# Designing a minibinder for a Methylobacterium DUF1476 protein

The starting design is a helical minibinder of 92 residues, set against a helical face of a DUF1476 domain-containing protein from Methylobacterium. Nothing here is measured in a laboratory: the structures and the effect of every substitution all come from computation.

Target sequence: MLKAFEERERAAELLFVRGEEMRFAAHCYAVRSLAAYAMRKLGVDGQTSEAYARALIATLIEGVADDEALITRVQADLAANGVDVPLAELRIELMRSTAQTAGAAGLMSAELNQSSRSQPVV

Starting binder: MSKKTFRILIIIALLLIIIILLRSGSEDSDEYEEKLQEIADYAQNGGPPEELEPKAKRLLRAMANDPDFTADEVIFVAVKLRFVVREAKKQQ

The predicted pose of the binder on its target:
């Protein structure tokens, strides 16, 4: 009995933590997709693309993540390599990646007749 | 969250990060473990949370510059370190 109460309390705390972790992980995966999008415009190899993704993800820890700052950095990185991409295009791609990641998470909770995909906002 | 449950979750998160660091085979594994121990000591001893976040960021930046880690491994560690930082802030 006492053991059962402890396991219920621990399970509830793990579910709360998992929800916050899943939201942040979904954001990280969206940023990874943005990084891949940008690196496709440069035509770099997979190792370089992976390194860029790791660098962008490393900036997302609490206190450093800001979507506008992130897309501004991506724009500057592309410009430094001779490719000019408007901020609006990068913003749309991040929104699209976020919607795809949110849609994938929604599939785990809604197996039939549902899609949690949001339309990109321009 | 109870203080006992908080400490257990922090320990589990840090152990999972250590497993990722050891699996990578990085030649800098001792340095990563030292940085992680510094974060653990700081988070459990109640240091100012504004100092904890830079320590976590330095670890993640080191991992990002190390080709022995995949982006998915960096995401996993970032998720766990963000949890540690945020929960340490809540203990204020």
């Amino acid at each position: 009995m006492l053991k059962a109460f402890e396991e219920r309390e621990r399970a509830a705390e793990l579910l709360f933590v998992r929800g916050e972790e899943m939201r942040f992980a979904a954001h990280c995966y969206a940023v990874r997709s943005l990084a891949a999008y940008a690196m496709r415009k440069l035509g770099v190899d997979g190792q370089t693309s992976e390194a860029y993704a790791r660098a962008l993800i490393a900036t997302l820890i609490e206190g450093v993540a800001d979507d506008e700052a992130l897309i501004t950095r991506v724009q500057a990185d592309l410009a430094a390599n001779g490719v000019d991409v408007p901020l609006a295009e990068l913003r749309i791609e991040l929104m699209r990646s976020t919607a795809q990641t949110a849609g994938a998470a929604g599939l785990m909770s809604a197996e039939l007749n549902q899609s949690s995909r949001s339309q990109p906002v321009v | 969250m109870s203080k006992k449950t908080f400490r257990i979750l922090i320990i589990i998160a840090l152990l999972l990060i250590i497993i990722i660091l050891l699996r990578s085979g990085s030649e800098d594994s001792d340095e990563y473990e030292e940085k992680l121990q510094e974060i653990a000591d700081y988070a459990q001893n109640g240091g100012p949370p504004e100092e904890l976040e830079p320590k976590a960021k330095r670890l993640l930046r080191a991992m990002a510059n190390d080709p022995d880690f995949t982006a998915d491994e960096v995401i996993f560690v970032a998720v766990k370190l963000r949890f540690v930082v945020r929960e340490a802030k809540k203990q204020q």

The binder's helix 4 makes most of the contacts. At its beginning, Ala71 rests against the target's Arg32 and forms a backbone hydrogen bond with target Glu50, while Asp72 makes a salt bridge to the same arginine. Binder Ile75 lies against the target's Cys28, Tyr29 and Ile57, and binder Val79 against its Glu21, Phe24 and Ala25. Farther along, binder Arg82 meets target Phe24, and binder Phe83 meets target Val17.

The target's Arg54 is held by backbone hydrogen bonds from binder Ala64 in helix 3 and Phe69 in the following loop, with Ala64 and Val74 packed against it. Binder Leu60 touches target Ile61.

Each variant is made from the running best, initially this design, and compared with it. Substitutions always refer to the binder.

## Helix 3 and helix 4

What does N65A, at the end of helix 3, do?

Prediction: Binding is essentially unchanged. Asn65 has no stable contact with the target, and alanine only grazes the target's Arg54, so the amide seems to contribute little. The starting design remains the running best.

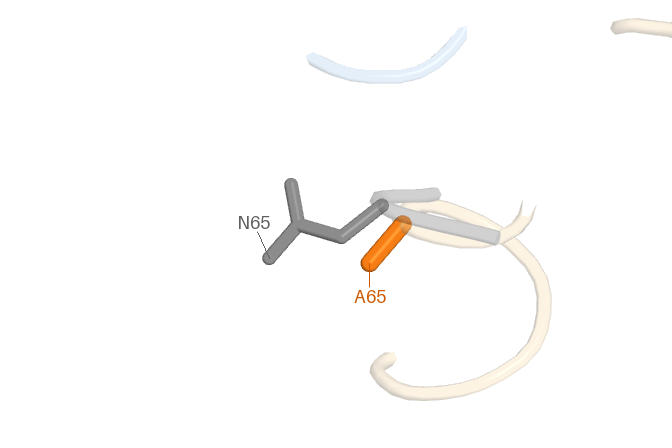
N65A, with no target residue near enough to draw; in the close-ups the old side chain is gray, the new one orange and target residues blue. Here and below, any dashes link polar atoms that lie close in one sampled model; the text counts only contacts that most of the models share.

How does A71K, at the start of helix 4, fare?

Prediction: This variant is a far poorer predicted binder and is dropped. Alanine fits against the target's Arg32 and hydrogen-bonds to its Glu50 through the backbone, but with lysine the complex cannot be placed reliably. A long, positive side chain may crowd this spot and repel Arg32, although no dependable structure confirms it.

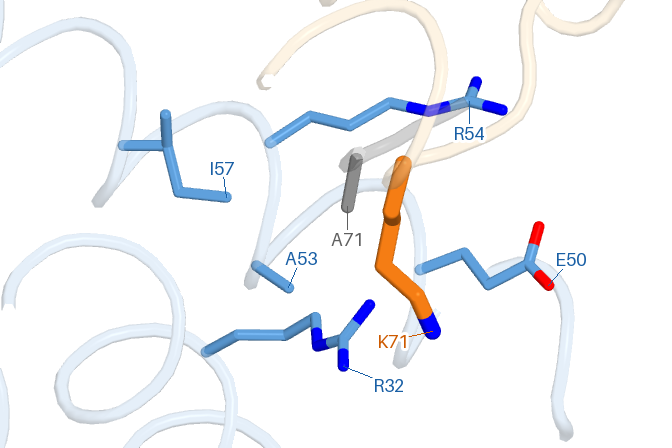
A71K with target Arg32, Glu50, Ala53, Arg54 and Ile57.

What follows from A56E in helix 3?

Prediction: It is expected to hurt severely, so alanine stays. Ala56 has no lasting target contact, yet the glutamate variant yields no trustworthy binding arrangement. The contacts do not explain this. One possibility is that a larger, charged residue disturbs the binder's own helix packing.

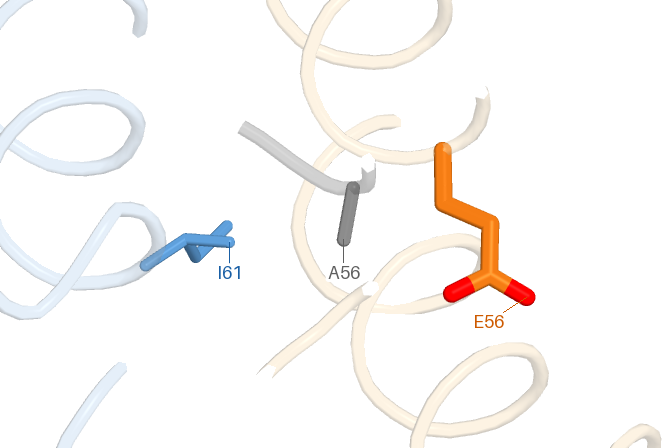
A56E with target Ile61.

What is the effect of K80I, midway along helix 4?

Prediction: Expected binding stays about level, and the substitution is not kept. Neither lysine nor isoleucine holds a steady target contact in this comparison. The binder shifts, bringing its Asp72 to pack against target Arg32 and its Arg86 into a salt bridge with target Glu21, but the rearrangement gives no net benefit.

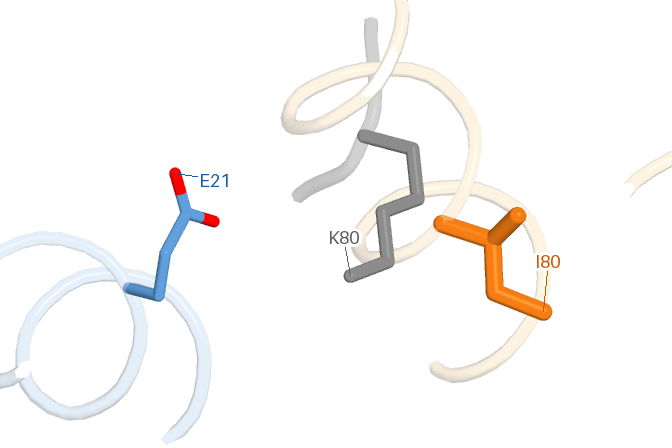
K80I with target Glu21.

How does N65D+A71Y compare with the running best?

Prediction: The pair makes a poorer predicted binder and is set aside. Asp65, like asparagine, has no stable target contact. Tyr71 spreads across the target's Arg32, Glu50, Arg54 and Ile57, but the backbone hydrogen bond to Glu50 disappears. Binder Asp72 also trades its salt bridge with target Arg32 for a hydrogen bond to target Tyr29. The bulky ring may displace its neighbors, though the two substitutions are not tested separately.

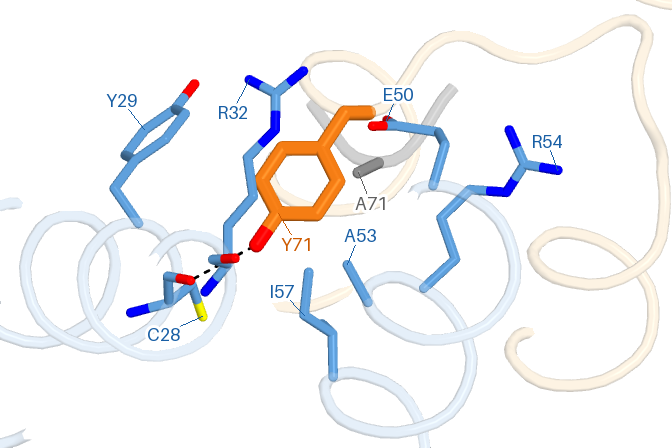
A71Y with target Cys28, Tyr29, Arg32, Glu50, Ala53, Arg54 and Ile57.

What happens with K90H, near the binder's C-terminus?

Prediction: It makes no appreciable difference to modelled binding. Neither side chain engages the target consistently in these structures, which probably explains why the positive charge can go at little cost. Lysine is retained.

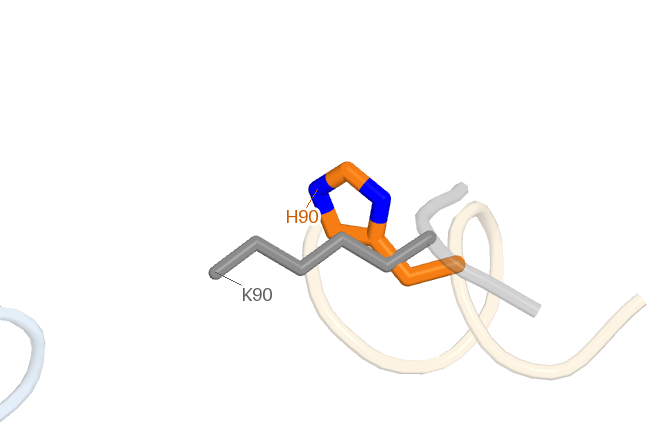
K90H, with the old binder laid onto the new pose and no target residue near enough to draw.

What does A71P do?

Prediction: The variant is about as good a predicted binder as the running best, which stands. Proline nestles against the target's Arg32, Glu50, Ala53 and Arg54, and binder Lys57 gains contact with target Ile61. Proline has no backbone NH to donate, and the hydrogen bond to Glu50 is gone. Its compact ring often suits the start of a helix, and the added packing may offset that loss.

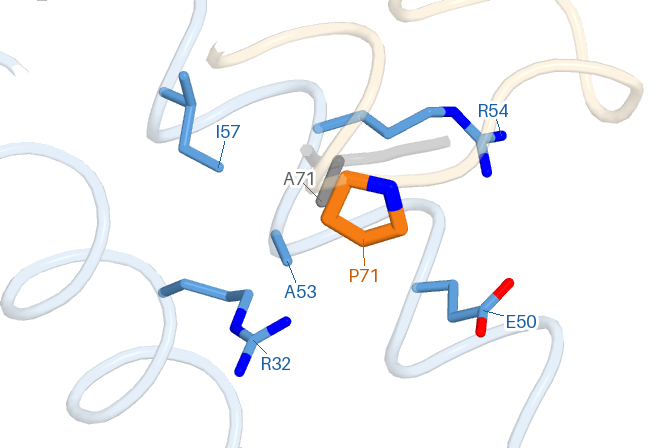
A71P with target Arg32, Glu50, Ala53, Arg54 and Ile57.

## Helix 1 and the loop before helix 4

What comes of I8E+P67A, in helix 1 and the loop respectively?

Prediction: Together they give a better predicted binder, which becomes the running best. Position 8 has no steady target contact before or after. Pro67 just brushes the target's Arg54, and alanine brushes both its Gln47 and Arg54. Elsewhere, binder Met1 gains a backbone hydrogen bond to target Glu13. These small changes do not clearly account for the gain. A more flexible loop or a more polar helix 1 could contribute, but neither substitution can be credited alone.

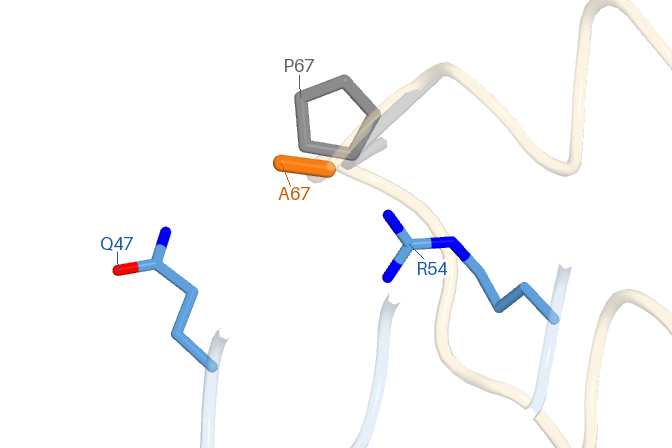
P67A with target Gln47 and Arg54.

## Helix 4 opposite the target's Val17 to Phe24

How does R82M affect the design?

Prediction: It is expected to hurt, and is not carried forward. Methionine lies against the target's Phe24, as arginine does. Binder Ala78 picks up target Ile61 and binder Phe83 picks up target Glu21, while binder Leu60 loses target Ala58. A plausible reading is that methionine gives up a positive charge near the target's Glu20 and Glu21 without reaching any new partner itself.

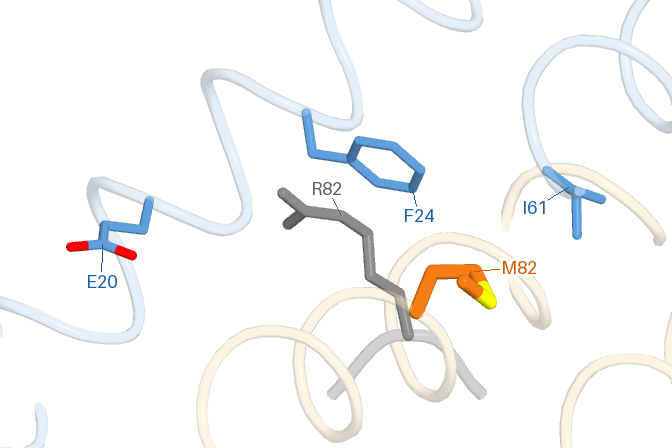
R82M with target Glu20, Phe24 and Ile61.

How does R82W affect it?

Prediction: This one is a better predicted binder and takes over as the running best. Tryptophan keeps arginine's contact with target Phe24 and extends to target Glu20. Binder Phe83 gains target Glu21, and the hydrogen bond from binder Met1 to target Glu13 is lost. The Phe83 contact also appears with methionine, so it is unlikely to be the explanation. More likely, the broad aromatic ring covers enough surface to outweigh the lost charge.

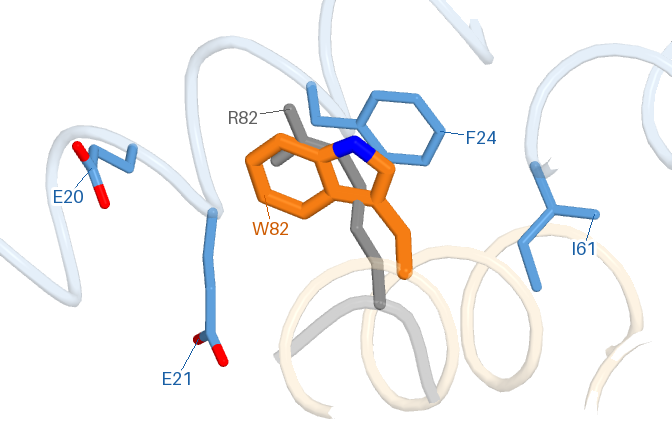
R82W with target Glu20, Glu21, Phe24 and Ile61.

What about F83V, at the neighboring position?

Prediction: It is expected to help, and the running best now includes it. Phenylalanine touches the target's Val17 and Glu21, whereas valine touches only Glu21. Binder Glu87 takes up the contact with Val17, and binder Glu8, introduced earlier, forms a salt bridge with target Arg10. The smaller side chain may let the binder settle more closely against this target helix.

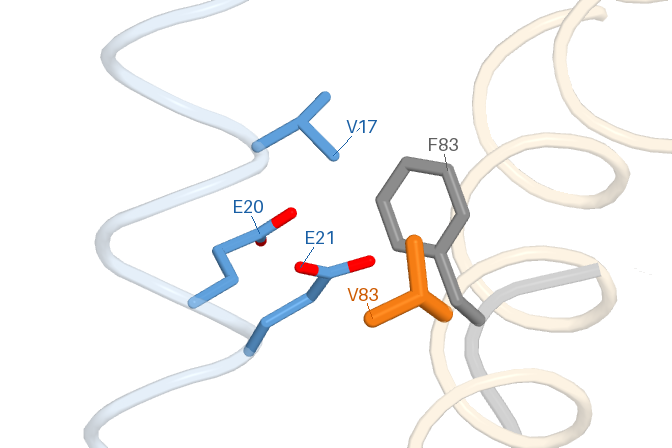
F83V with target Val17, Glu20 and Glu21.

## Around the target's Arg32, Arg54 and Glu62, and helix 1

What does E73Q, early in helix 4, change?

Prediction: Modelled binding hardly moves, and glutamate stays. Neither residue has a persistent target contact, so the charge at this position appears to matter little.

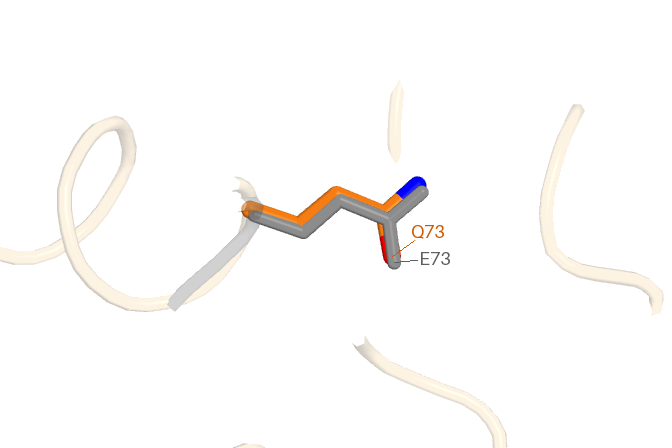
E73Q, with no target residue near enough to draw.

How does the design respond to D72I?

Prediction: The variant is on a par with the running best in predicted binding and is not adopted. Aspartate's salt bridge to target Arg32 gives way to isoleucine packing against target Tyr29 and Arg32. An aromatic ring and an arginine's carbon chain both offer nonpolar surface, so packing seems able to stand in for the charge pair.

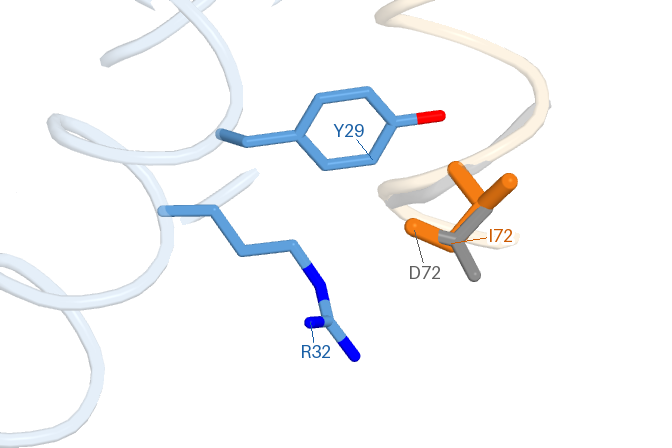
D72I with target Tyr29 and Arg32.

What is the outcome of L16Q in helix 1?

Prediction: It is expected neither to help nor to hurt, so leucine remains. Position 16 makes no stable target contact with either side chain, consistent with a site outside the interface.

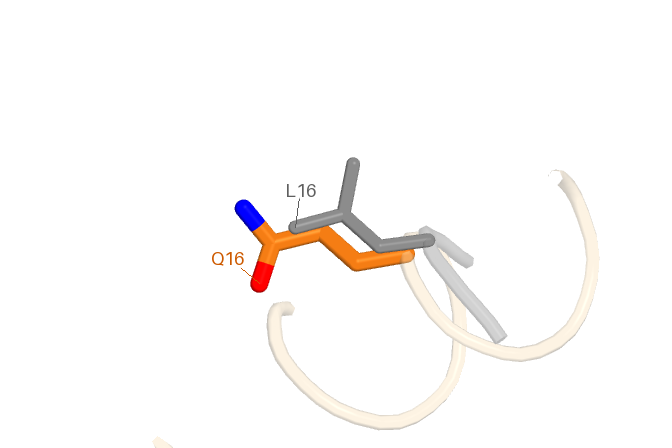
L16Q, with no target residue near enough to draw.

What results from K57R in helix 3?

Prediction: Expected binding is much the same, and the running best keeps lysine. Lys57 lies against the target's Ile61 and Glu62, while arginine contacts only Glu62. Both put a positive charge beside that glutamate, which may be why the exchange matters so little.

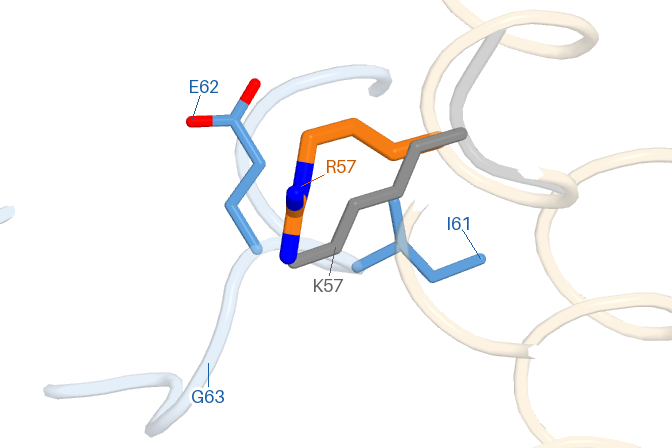
K57R with target Ile61, Glu62 and Gly63.

How does A64P+A71G fare?

Prediction: It is a much poorer predicted binder and is discarded. Pro64 keeps the backbone hydrogen bond to target Arg54 but loses alanine's packing there. Gly71 only skims the target's Arg32 and Glu50, without the hydrogen bond to Glu50.

The effects spread. Binder Phe69 loses its hydrogen bond to target Arg54, binder Arg61 its salt bridge to target Glu62, and binder Glu87 its contact with target Val17. Binder Lys57 gains target Ala58 and a salt bridge to Glu62, and binder Leu60 gains target Ile57, evidently without compensating. Proline may distort helix 3, and glycine may loosen helix 4, but their shares cannot be separated.

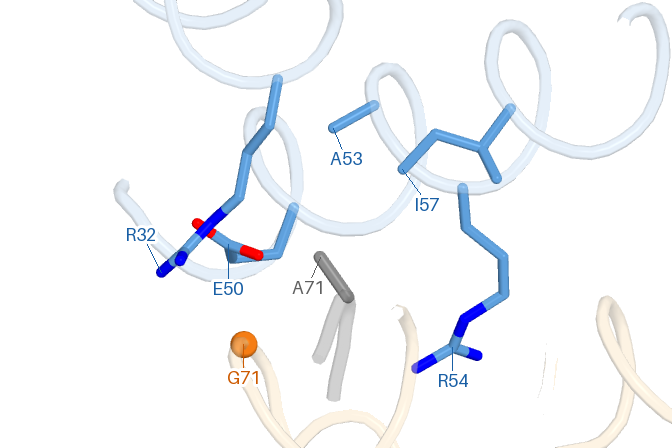
A71G with target Arg32, Glu50, Ala53, Arg54 and Ile57.

## The complete interface

The best design overall carries I8E+P67A+R82W+F83V. It is a far better predicted binder than the starting design, and its interface is modelled with confidence.

Final binder: MSKKTFRELIIIALLLIIIILLRSGSEDSDEYEEKLQEIADYAQNGGPPEELEPKAKRLLRAMANDADFTADEVIFVAVKLWVVVREAKKQQ

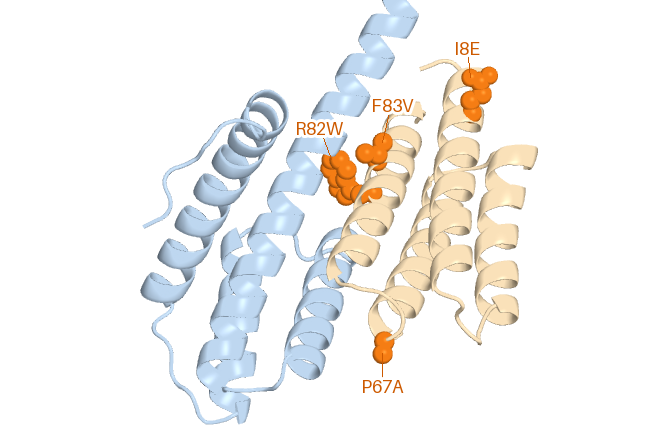
The whole final complex, with the target pale blue, the binder pale orange and side chains that differ from the start as orange spheres.

The predictions favor a binder that lays helix 4 along the target, with nonpolar Ile75 and Val79 covering the patch around target Phe24, Ala25, Cys28 and Tyr29. Binder Ala64, Phe69 and Val74 hold target Arg54, and binder Leu60 covers target Ala58 and Ile61. Of these binder positions only 64 is varied, and only in a pair, so their importance rests mainly on the modelled contacts.

Binder position 71 appears to need a compact side chain, alanine or proline. Position 72 accepts either an acid or a branched nonpolar residue beside target Arg32. A broad aromatic is favored at 82, against target Glu20 and Phe24, with the smaller valine preferred to phenylalanine at 83. Complementary charges line the edges: binder Glu8 pairs with target Arg10, Arg61 with target Glu62, Lys80 with target Glu21, and Arg86 and Lys90 with target Glu20, although replacing Lys80 or Lys90 costs little in the starting design.

The predictions argue against lysine at 71, glutamate at 56, methionine at 82, and the pairs N65D+A71Y and A64P+A71G. Above all, they favor preserving the close fit where helix 3 turns into helix 4, beside the target's Arg32, Glu50 and Arg54.